The target is an ApeI dehydratase-like domain-containing protein from Enterobacterales.

Target sequence: MLPVELVRHDVKKTDETSQVELMLQVDPDLFWFNGHFTGQPLLPGVAQLDWVMHYATTVLAQGWTFLSIENIKFQQPILPGKTLRLVLIWHAGKQSLTFSYSILEGDTERTASSGKIKLTPIMEDNPCQ

Starting minibinder: GETFEELMARFEPDSKEAVIEVLERAFEIFERDLREKRPIRELKEELLTIAQILEIYLGVDIDFAEVYPPNMTNYEKAREVGELLRKLLKEAQ

A model of the two together, with the target as the first chain:
């Protein structure tokens, strides 16, 4: 379901944001590639968002959950076996998570997908319980 | 009839025309799935896949605020998003 995590850099924080950078290996055997697409396997947009939300809510925005997509651009297909750089930036005051996937090949890097997602707090039970 | 998953499994983006033909079929399947009231989450996944194909293979620029409104929890909104994406396909031709 998830990629192989090669590297996770330390979280960087400012007064307004927190950020993490990961290096991920796209395992060619992930079920995400089954039937998507036979002529050209590529990582589905839903898988890309699933990975973003997994890392974002476990590393940066604990206690938050998906609300909506504000923007997403699919610029290049992510093929099986590629190495990715995923950068996540969480701005809690704006409830905004930005993400960027880049494909790394040797000394080159090119943006594959990027976007902005609104999150909302996971609500606690009513105090009167 | 052919499912959305079966269509995607046979998609080969060999040409712009092939991409357009697959997208036309994808909209037909989406519209059937919508009429049959398949789960909203499945309809959202179909629409996201269509959007991904539009952007990657046809270079269409999509305003995702309109495609994924915060309350797309009903079939009327899913229909509206599908119509918007189909309009974008027509404009890309």
């Amino acid at each position: 379901m998830l990629p192989v995590e090669l590297v996770r850099h330390d979280v960087k924080k400012t007064d307004e944001t927190s950020q993490v950078e990961l290096m991920l290996q796209v395992d060619p055997d992930l079920f995400w590639f089954n039937g998507h697409f036979t002529g050209q396997p590529l990582l589905p947009g839903v898988a890309q968002l699933d990975w973003v939300m997994h890392y974002a809510t476990t590393v940066l925005a604990q206690g938050w959950t998906f609300l909506s997509i504000e923007n997403i651009k699919f610029q290049q297909p992510i093929l099986p076996g590629k190495t990715l750089r995923l950068v996540l930036i969480w701005h809690a005051g704006k409830q905004s998570l930005t993400f960027s996937y880049s494909i790394l090949e040797g000394d080159t890097e090119r943006t594959a997908s990027s976007g902005k997602i609104k999150l909302t707090p996971i609500m606690e039970d009513n105090p009167c319980q | 009839g052919e499912t959305f998953e079966e269509l995607m499994a046979r998609f080969e983006p060999d040409s712009k025309e092939a991409v357009i033909e697959v997208l036309e079929r994808a909209f037909e399947i989406f519209e059937r799935d919508l009429r049959e009231k398949r789960p909203i989450r499945e309809l959202k996944e179909e629409l996201l896949t269509i959007a991904q194909i539009l952007e990657i293979y046809l270079g269409v620029d999509i305003d995702f605020a309109e495609v994924y409104p915060p309350n797309m929890t009903n079939y009327e909104k899913a229909r509206e998003v599908g119509e918007l994406l189909r309009k974008l396909l027509k404009e890309a031709q």

All structures and binding effects described here came from computation, and none from experiment.

The first mutant, E5H+L48Y, was expected to be a far weaker binder than the starting design, our initial baseline. The binder's Glu5, in helix 1, had only grazed the target, whereas its Leu48, in helix 3, had rested against target Gly45, Val46 and Phe74. The mutant could not be placed reliably. A rigid tyrosine ring may have fitted that nonpolar patch poorly, although the two mutations were not separated.

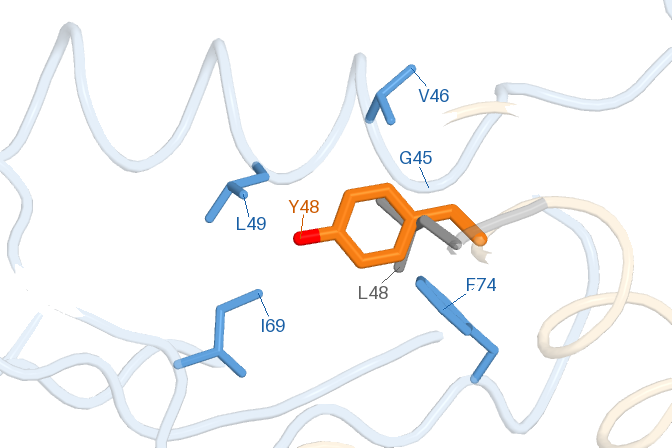
L48Y beside target Gly45, Val46 and Phe74, with the old side chain gray, the new one orange and target residues blue. Each close-up shows one of several predicted models, with close polar atoms joined by dashes; only those that persist from model to model count as bonds in the text.

F11A+P70S left predicted binding about where it was. Both positions lay in binder loops. Alanine at 11 still touched target Phe37 but lost the backbone hydrogen bond to Gly39, and serine at 70 gave up most of proline's contact with target Ser68. New contacts from binder Met8 and Pro13 to target Phe37 may have compensated.

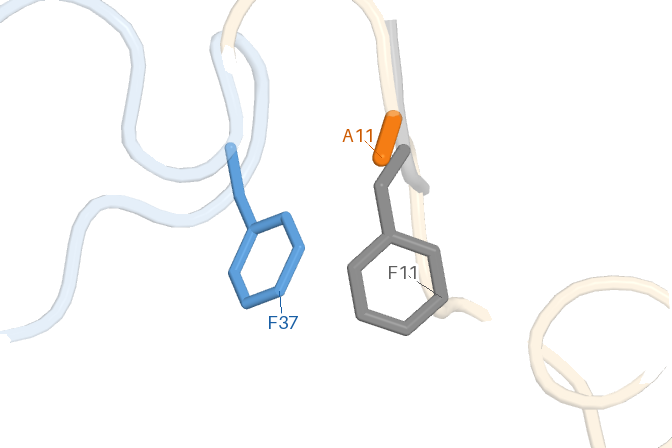
F11A next to target Phe37.

A9H, in helix 1, was also expected to bind much like the baseline. The binder's Ala9 had used its backbone to hydrogen-bond with target Gly35 and Thr38, while histidine simply leaned on Gly35. The salt bridge from binder Glu55 to target Lys73 disappeared too, so none of these bonds seemed indispensable.

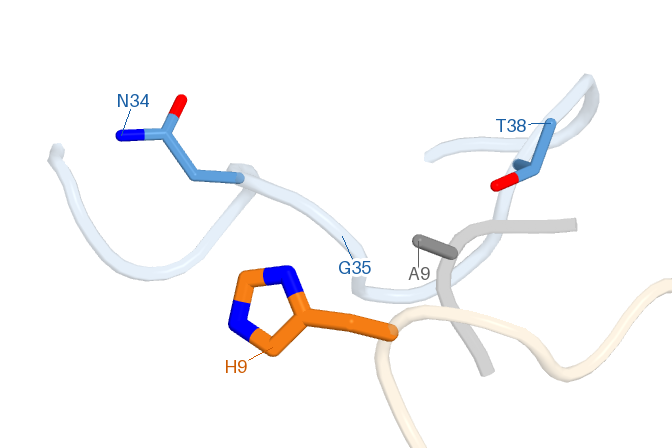
A9H with target Asn34, Gly35 and Thr38.

With Q52F, we had a much weaker predicted binder. From helix 3, the binder's Gln52 had hydrogen-bonded to the backbone of target Leu43 and Gly45 while lying against Pro44 and Phe74. With phenylalanine, no dependable binding arrangement emerged. A ring cannot replace an amide's hydrogen bonds, which suggested that this spot needed a polar partner despite its oily surroundings.

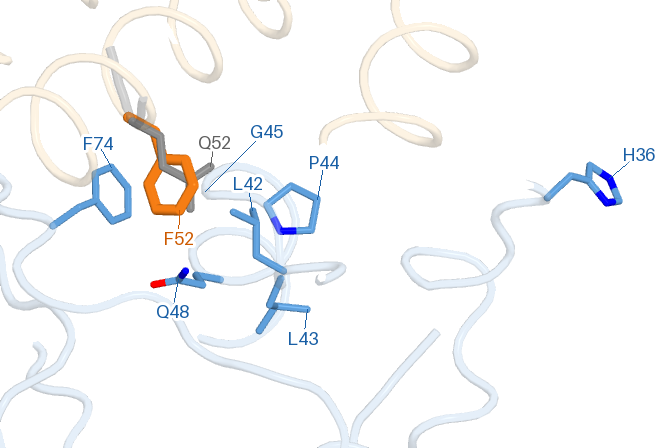
Q52F among target Leu43, Pro44, Gly45 and Phe74.

T49H+F64H was expected to be a weaker binder. The binder's Thr49, in helix 3, had scarcely reached target His36, but its loop residue Phe64 had covered target Ile69, Asn71 and Ile72. The mutant's position on the target was uncertain. Putting a more polar ring against two isoleucines was a plausible cost, though histidine at 49 could also have contributed.

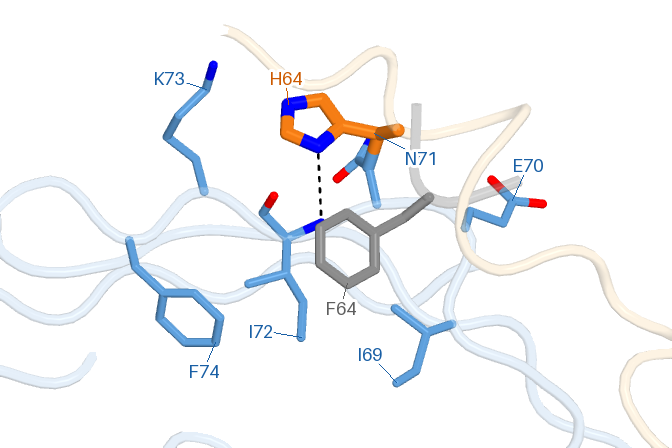
F64H along target Ile69, Asn71 and Ile72.

E12S+Y68W gave a stronger predicted binder and became the baseline. In one binder loop, serine at 12 largely withdrew from target Gly39, which glutamate had touched. In another, tryptophan at 68 took over tyrosine's contact with target Ile69. The broader ring may have covered that hydrophobic side chain better, but no new partner appeared, and neither mutation was tested alone.

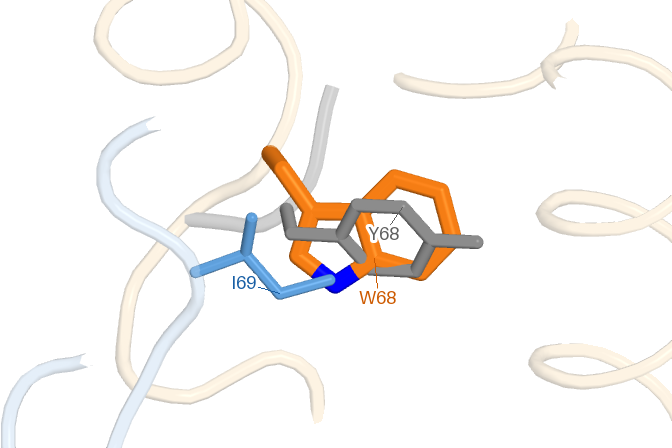
Y68W against target Ile69.

For L48F+I56A, both in helix 3, the expectation was a far weaker binder. Phenylalanine at 48 kept leucine's partners and also reached target Leu49. Alanine at 56 made a backbone hydrogen bond with target Phe74 but lost isoleucine's packing against Phe74 and Pro77. Binder Phe64 also came away from target Ile69 and Asn71. Extra bulk at one site and a gap at the other may both have spoiled the fit.

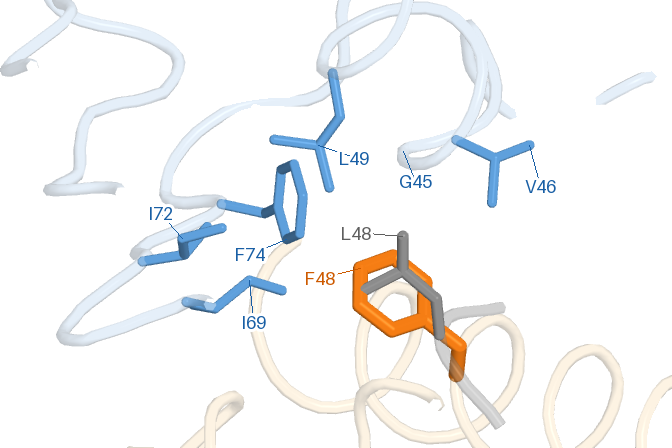
L48F surrounded by target Gly45, Val46, Leu49 and Phe74.

E45D+E55Q, another helix 3 pair, was expected to be a weaker binder than the baseline. Aspartate at 45 still touched target Val46. Glutamine at 55 kept the hydrogen bond to the backbone of target Phe74 and added one to Ile72, but no longer lay against Lys73. Binder Ile62 and Ala65 also lost backbone hydrogen bonds to that target strand. Removing a negative charge near the lysine may have outweighed the new bond.

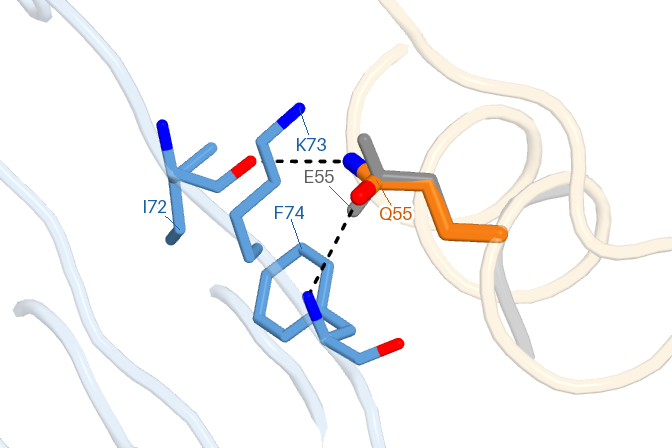
E55Q facing target Ile72, Lys73 and Phe74.

The mutant M8L+A9S was expected to be a stronger binder, and we carried both helix 1 mutations forward. Leucine at 8 lay against target Phe37, as methionine had, and serine at 9 kept alanine's backbone hydrogen bonding with target Thr38. With the partners unchanged, the contacts did not explain the gain.

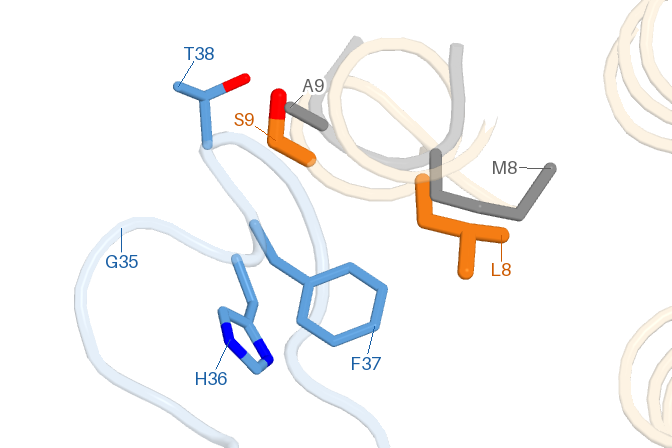
M8L+A9S near target Gly35, His36, Phe37 and Thr38.

Predicted binding fell sharply with E45D+E55K. In helix 3, the binder's Glu45 had touched target Val46, and its Glu55 had hydrogen-bonded to the backbone of target Phe74. No trustworthy complex was obtained. Lysine at 55 would bring a positive charge close to target Lys73, and repulsion would fit a larger loss than with neutral glutamine. Both mutants also carried E45D, however, so its share was unknown.

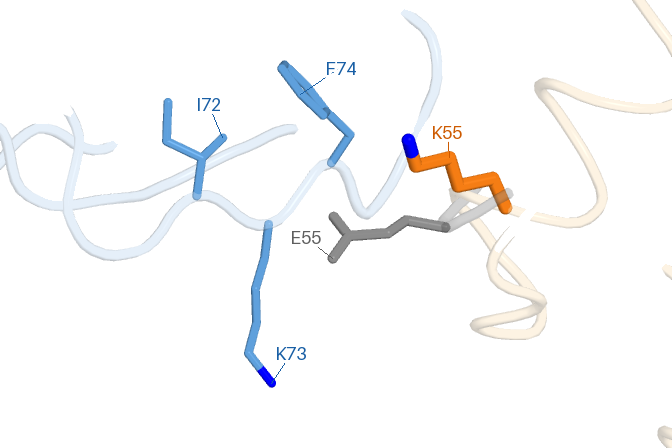
E55K by target Ile72, Lys73 and Phe74.

D61M+I62M, in the loop after helix 3, was expected to be a much weaker binder. Both binder residues had engaged target Lys73, Asp61 through a salt bridge and Ile62 through a backbone hydrogen bond. The mutant found no convincing placement. Methionine could not supply the charge at 61, and replacing the branched isoleucine may have reshaped the loop.

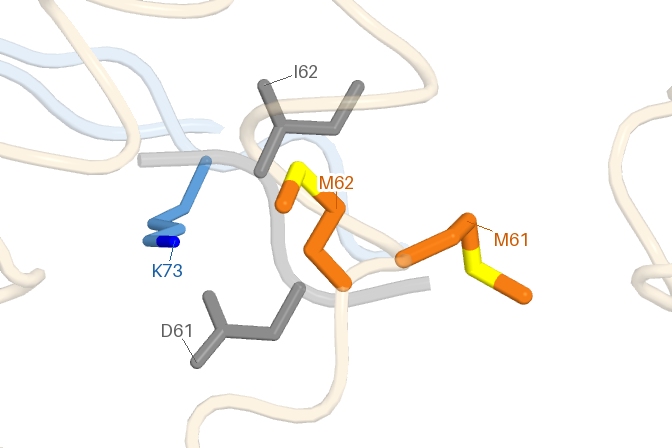
D61M+I62M, overlaid on the earlier design's pose, near target Lys73.

R10A+L48W likewise came out as a far weaker predicted binder. The binder's Arg10, in helix 1, had only brushed target Thr38, and alanine made no lasting contact. Tryptophan at 48 left target Leu49 and reached Ile69 and Ile72, while binder Ser9, Pro13 and Glu55 lost contacts elsewhere. Every aromatic residue at 48 had now appeared in a poor mutant, suggesting that rings displaced the binder, though each had come with a second mutation.

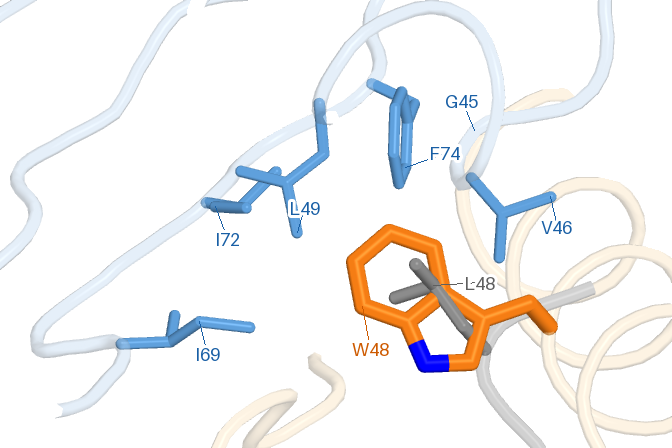
L48W amid target Gly45, Val46, Ile69, Ile72 and Phe74.

A weaker binder was expected from F11L+Y57F. The binder's loop residue Phe11 had touched target Phe37 and shared a backbone hydrogen bond with Gln40, and leucine kept neither. In helix 3, phenylalanine at 57 lacked the hydroxyl that had let tyrosine bond to target Gln40. Alanine at 11 had been tolerated earlier, even as the Tyr57 bond lapsed, so the cost may have come from loosening both links to Gln40 together.

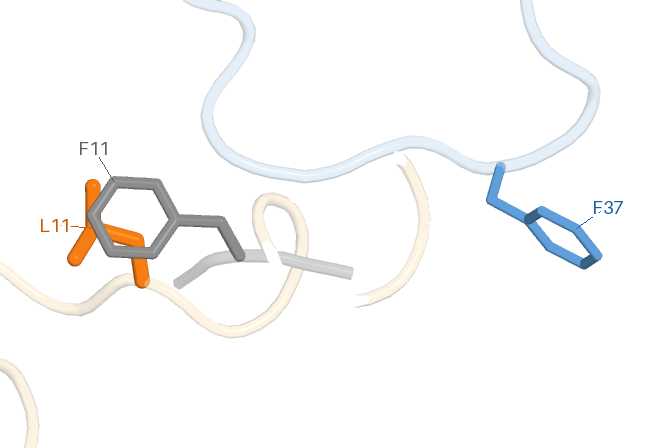
F11L close to target Phe37.

L48M on its own was expected to be a stronger binder and took over as the baseline. Methionine kept the helix 3 contacts with target Gly45, Val46 and Phe74, although it no longer reached Leu49, and binder Ile62 lost its backbone bond to target Lys73. The gain therefore did not come from additional partners. A slender, flexible, nonpolar chain probably settled into this patch more easily than branched leucine or a rigid ring.

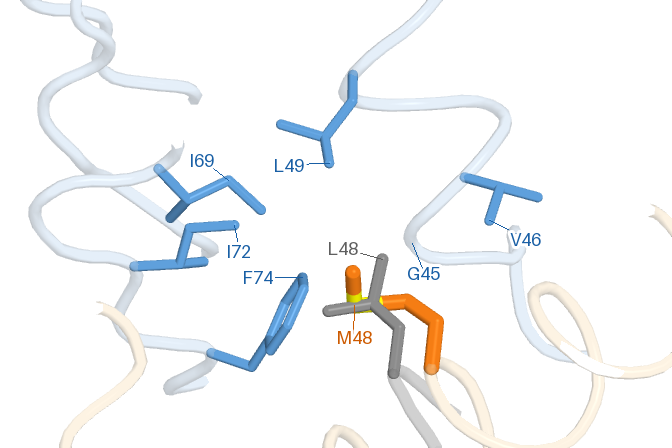
L48M with target Gly45, Val46, Leu49 and Phe74.

L8D+Y57R produced a much weaker predicted binder. In this baseline, the binder's Leu8 only skimmed target Gln40. Aspartate instead touched target His36 and Phe37 and hydrogen-bonded to the backbone of Phe37 and Thr38. Meanwhile, arginine at 57 lost tyrosine's bond to target Gln40 and most of its contact with Pro77, and binder Ser9 and Phe11 lost their backbone bonds. The new contacts apparently could not repay those losses or the cost of shielding a charge from water.

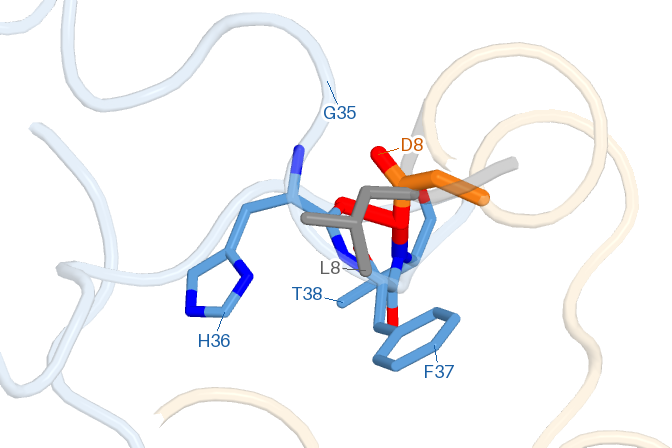
L8D alongside target His36, Phe37 and Thr38.

S9N+E45L was expected to be neither a stronger nor a weaker binder. In helix 1, asparagine at 9 kept the backbone hydrogen bond to target Gly39 but gave up serine's contact with Phe37. In helix 3, leucine at 45 held on to target Val46 and added Trp32. Either both mutations were mild or their effects cancelled.

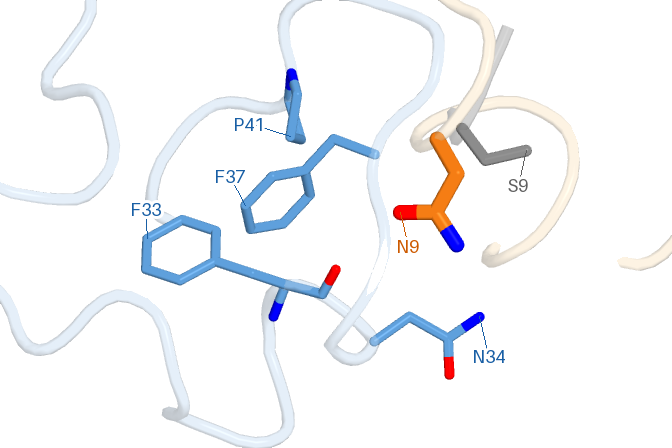
S9N near target Phe33, Asn34, Phe37 and Pro41.

E45L+Q52F, by contrast, was expected to be a far weaker binder. Leucine at 45 now hardly met target Val46. Phenylalanine at 52 retained glutamine's packing against target Leu42, Pro44, Gly45 and Phe74, but lost the hydrogen bonds to the backbone of Leu43 and Gly45. Binder Ser9 and Phe11 lost their backbone bonds as well. Since Q52F had been damaging alone and E45L tolerated in another pair, the missing amide was the likely cause.

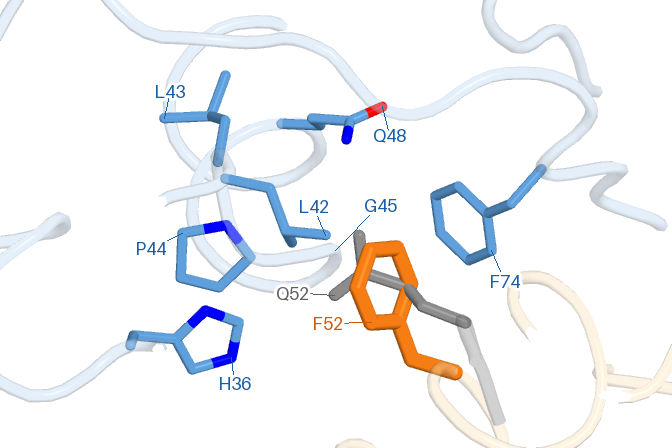
Q52F set against target Leu42, Leu43, Pro44, Gly45 and Phe74.

With K44V+D61T, predicted binding hardly moved. The binder's Lys44, in helix 3, had been at the fringe of target Val46, and valine made no consistent contact. Threonine at loop position 61 gave up the salt bridge to target Lys73. That bridge thus looked dispensable, and the earlier D61M+I62M loss more likely reflected methionine's bulk and oiliness at 61 or the mutation at 62.

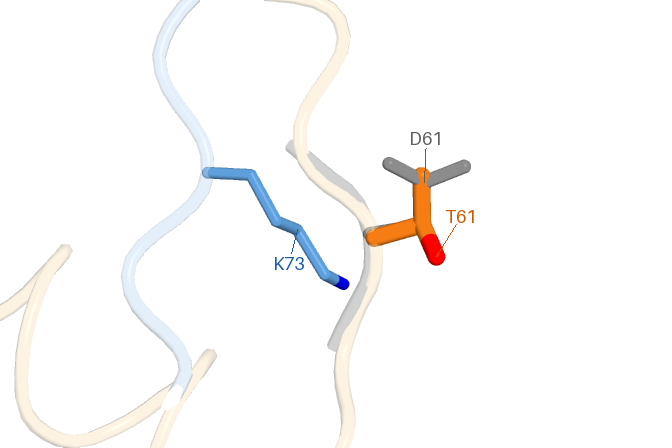
D61T opposite target Lys73.

E45R was expected to bind about as well as the baseline, which we kept. Arginine maintained the helix 3 contact with target Val46 and also reached Trp32. Reversing the charge made little difference, suggesting that binder position 45 contributed mainly through the hydrocarbon part of its side chain.

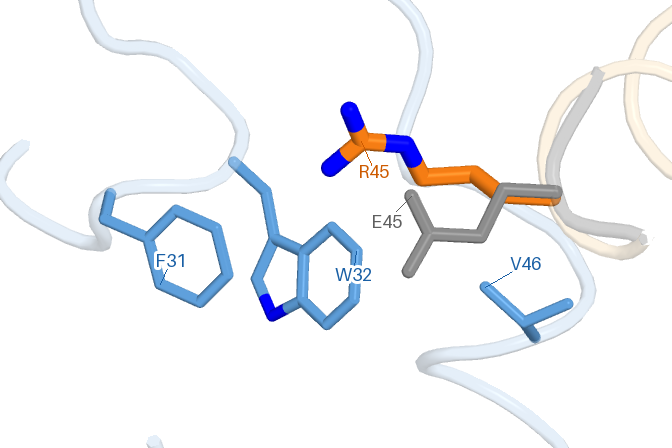
E45R beside target Phe31, Trp32 and Val46.

The best design overall was the L48M mutant, carrying M8L+A9S+E12S+L48M+Y68W relative to the start. It was expected to be a far stronger binder than the starting design, and its interface was modelled with confidence.

Final sequence: GETFEELLSRFSPDSKEAVIEVLERAFEIFERDLREKRPIRELKEELMTIAQILEIYLGVDIDFAEVWPPNMTNYEKAREVGELLRKLLKEAQ

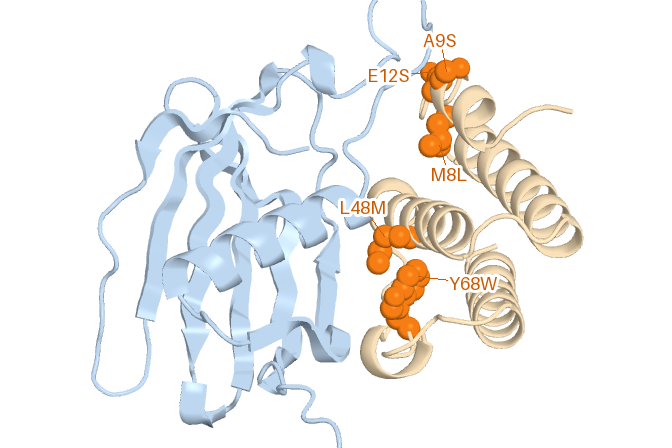
The final complex, with the target pale blue, the binder pale orange and side chains that differ from the start as orange spheres.

For this target, the predictions favored an interface built around binder helix 3. Position 48 did best with flexible, nonpolar methionine against target Gly45, Val46 and Phe74. Position 52 called for glutamine, whose amide could bond to the backbone of target Leu43 and Gly45. Farther along, the favored designs kept Glu55 bonded to the backbone of target Phe74, hydrophobic Ile56 against Phe74 and Pro77, and Tyr57 offering its hydroxyl to Gln40.

On one flank, the predictions favored large aromatic residues, with binder Phe64 over target Ile69, Ile72 and Phe74, and binder Trp68 on target Ile69. On the other, they favored binder Leu8 and Ser9, with the backbones of Ser9 and Phe11 paired to target Gly39 and Gln40. Much of the evidence for these flanks, and for positions 55 to 57, came from paired mutations. Binder positions 9, 44, 45 and 61 accepted some variety.

The clearest thing to avoid was phenylalanine at binder position 52, followed by aromatic rings at 48. With less certainty, the predictions also argued against removing or reversing the charge at 55, shrinking 56, replacing Tyr57, and placing aspartate at 8 or 45, histidine at 64 or methionines at both 61 and 62. Reaching more target residues helped little in these models when the existing fit and hydrogen bonds were disturbed.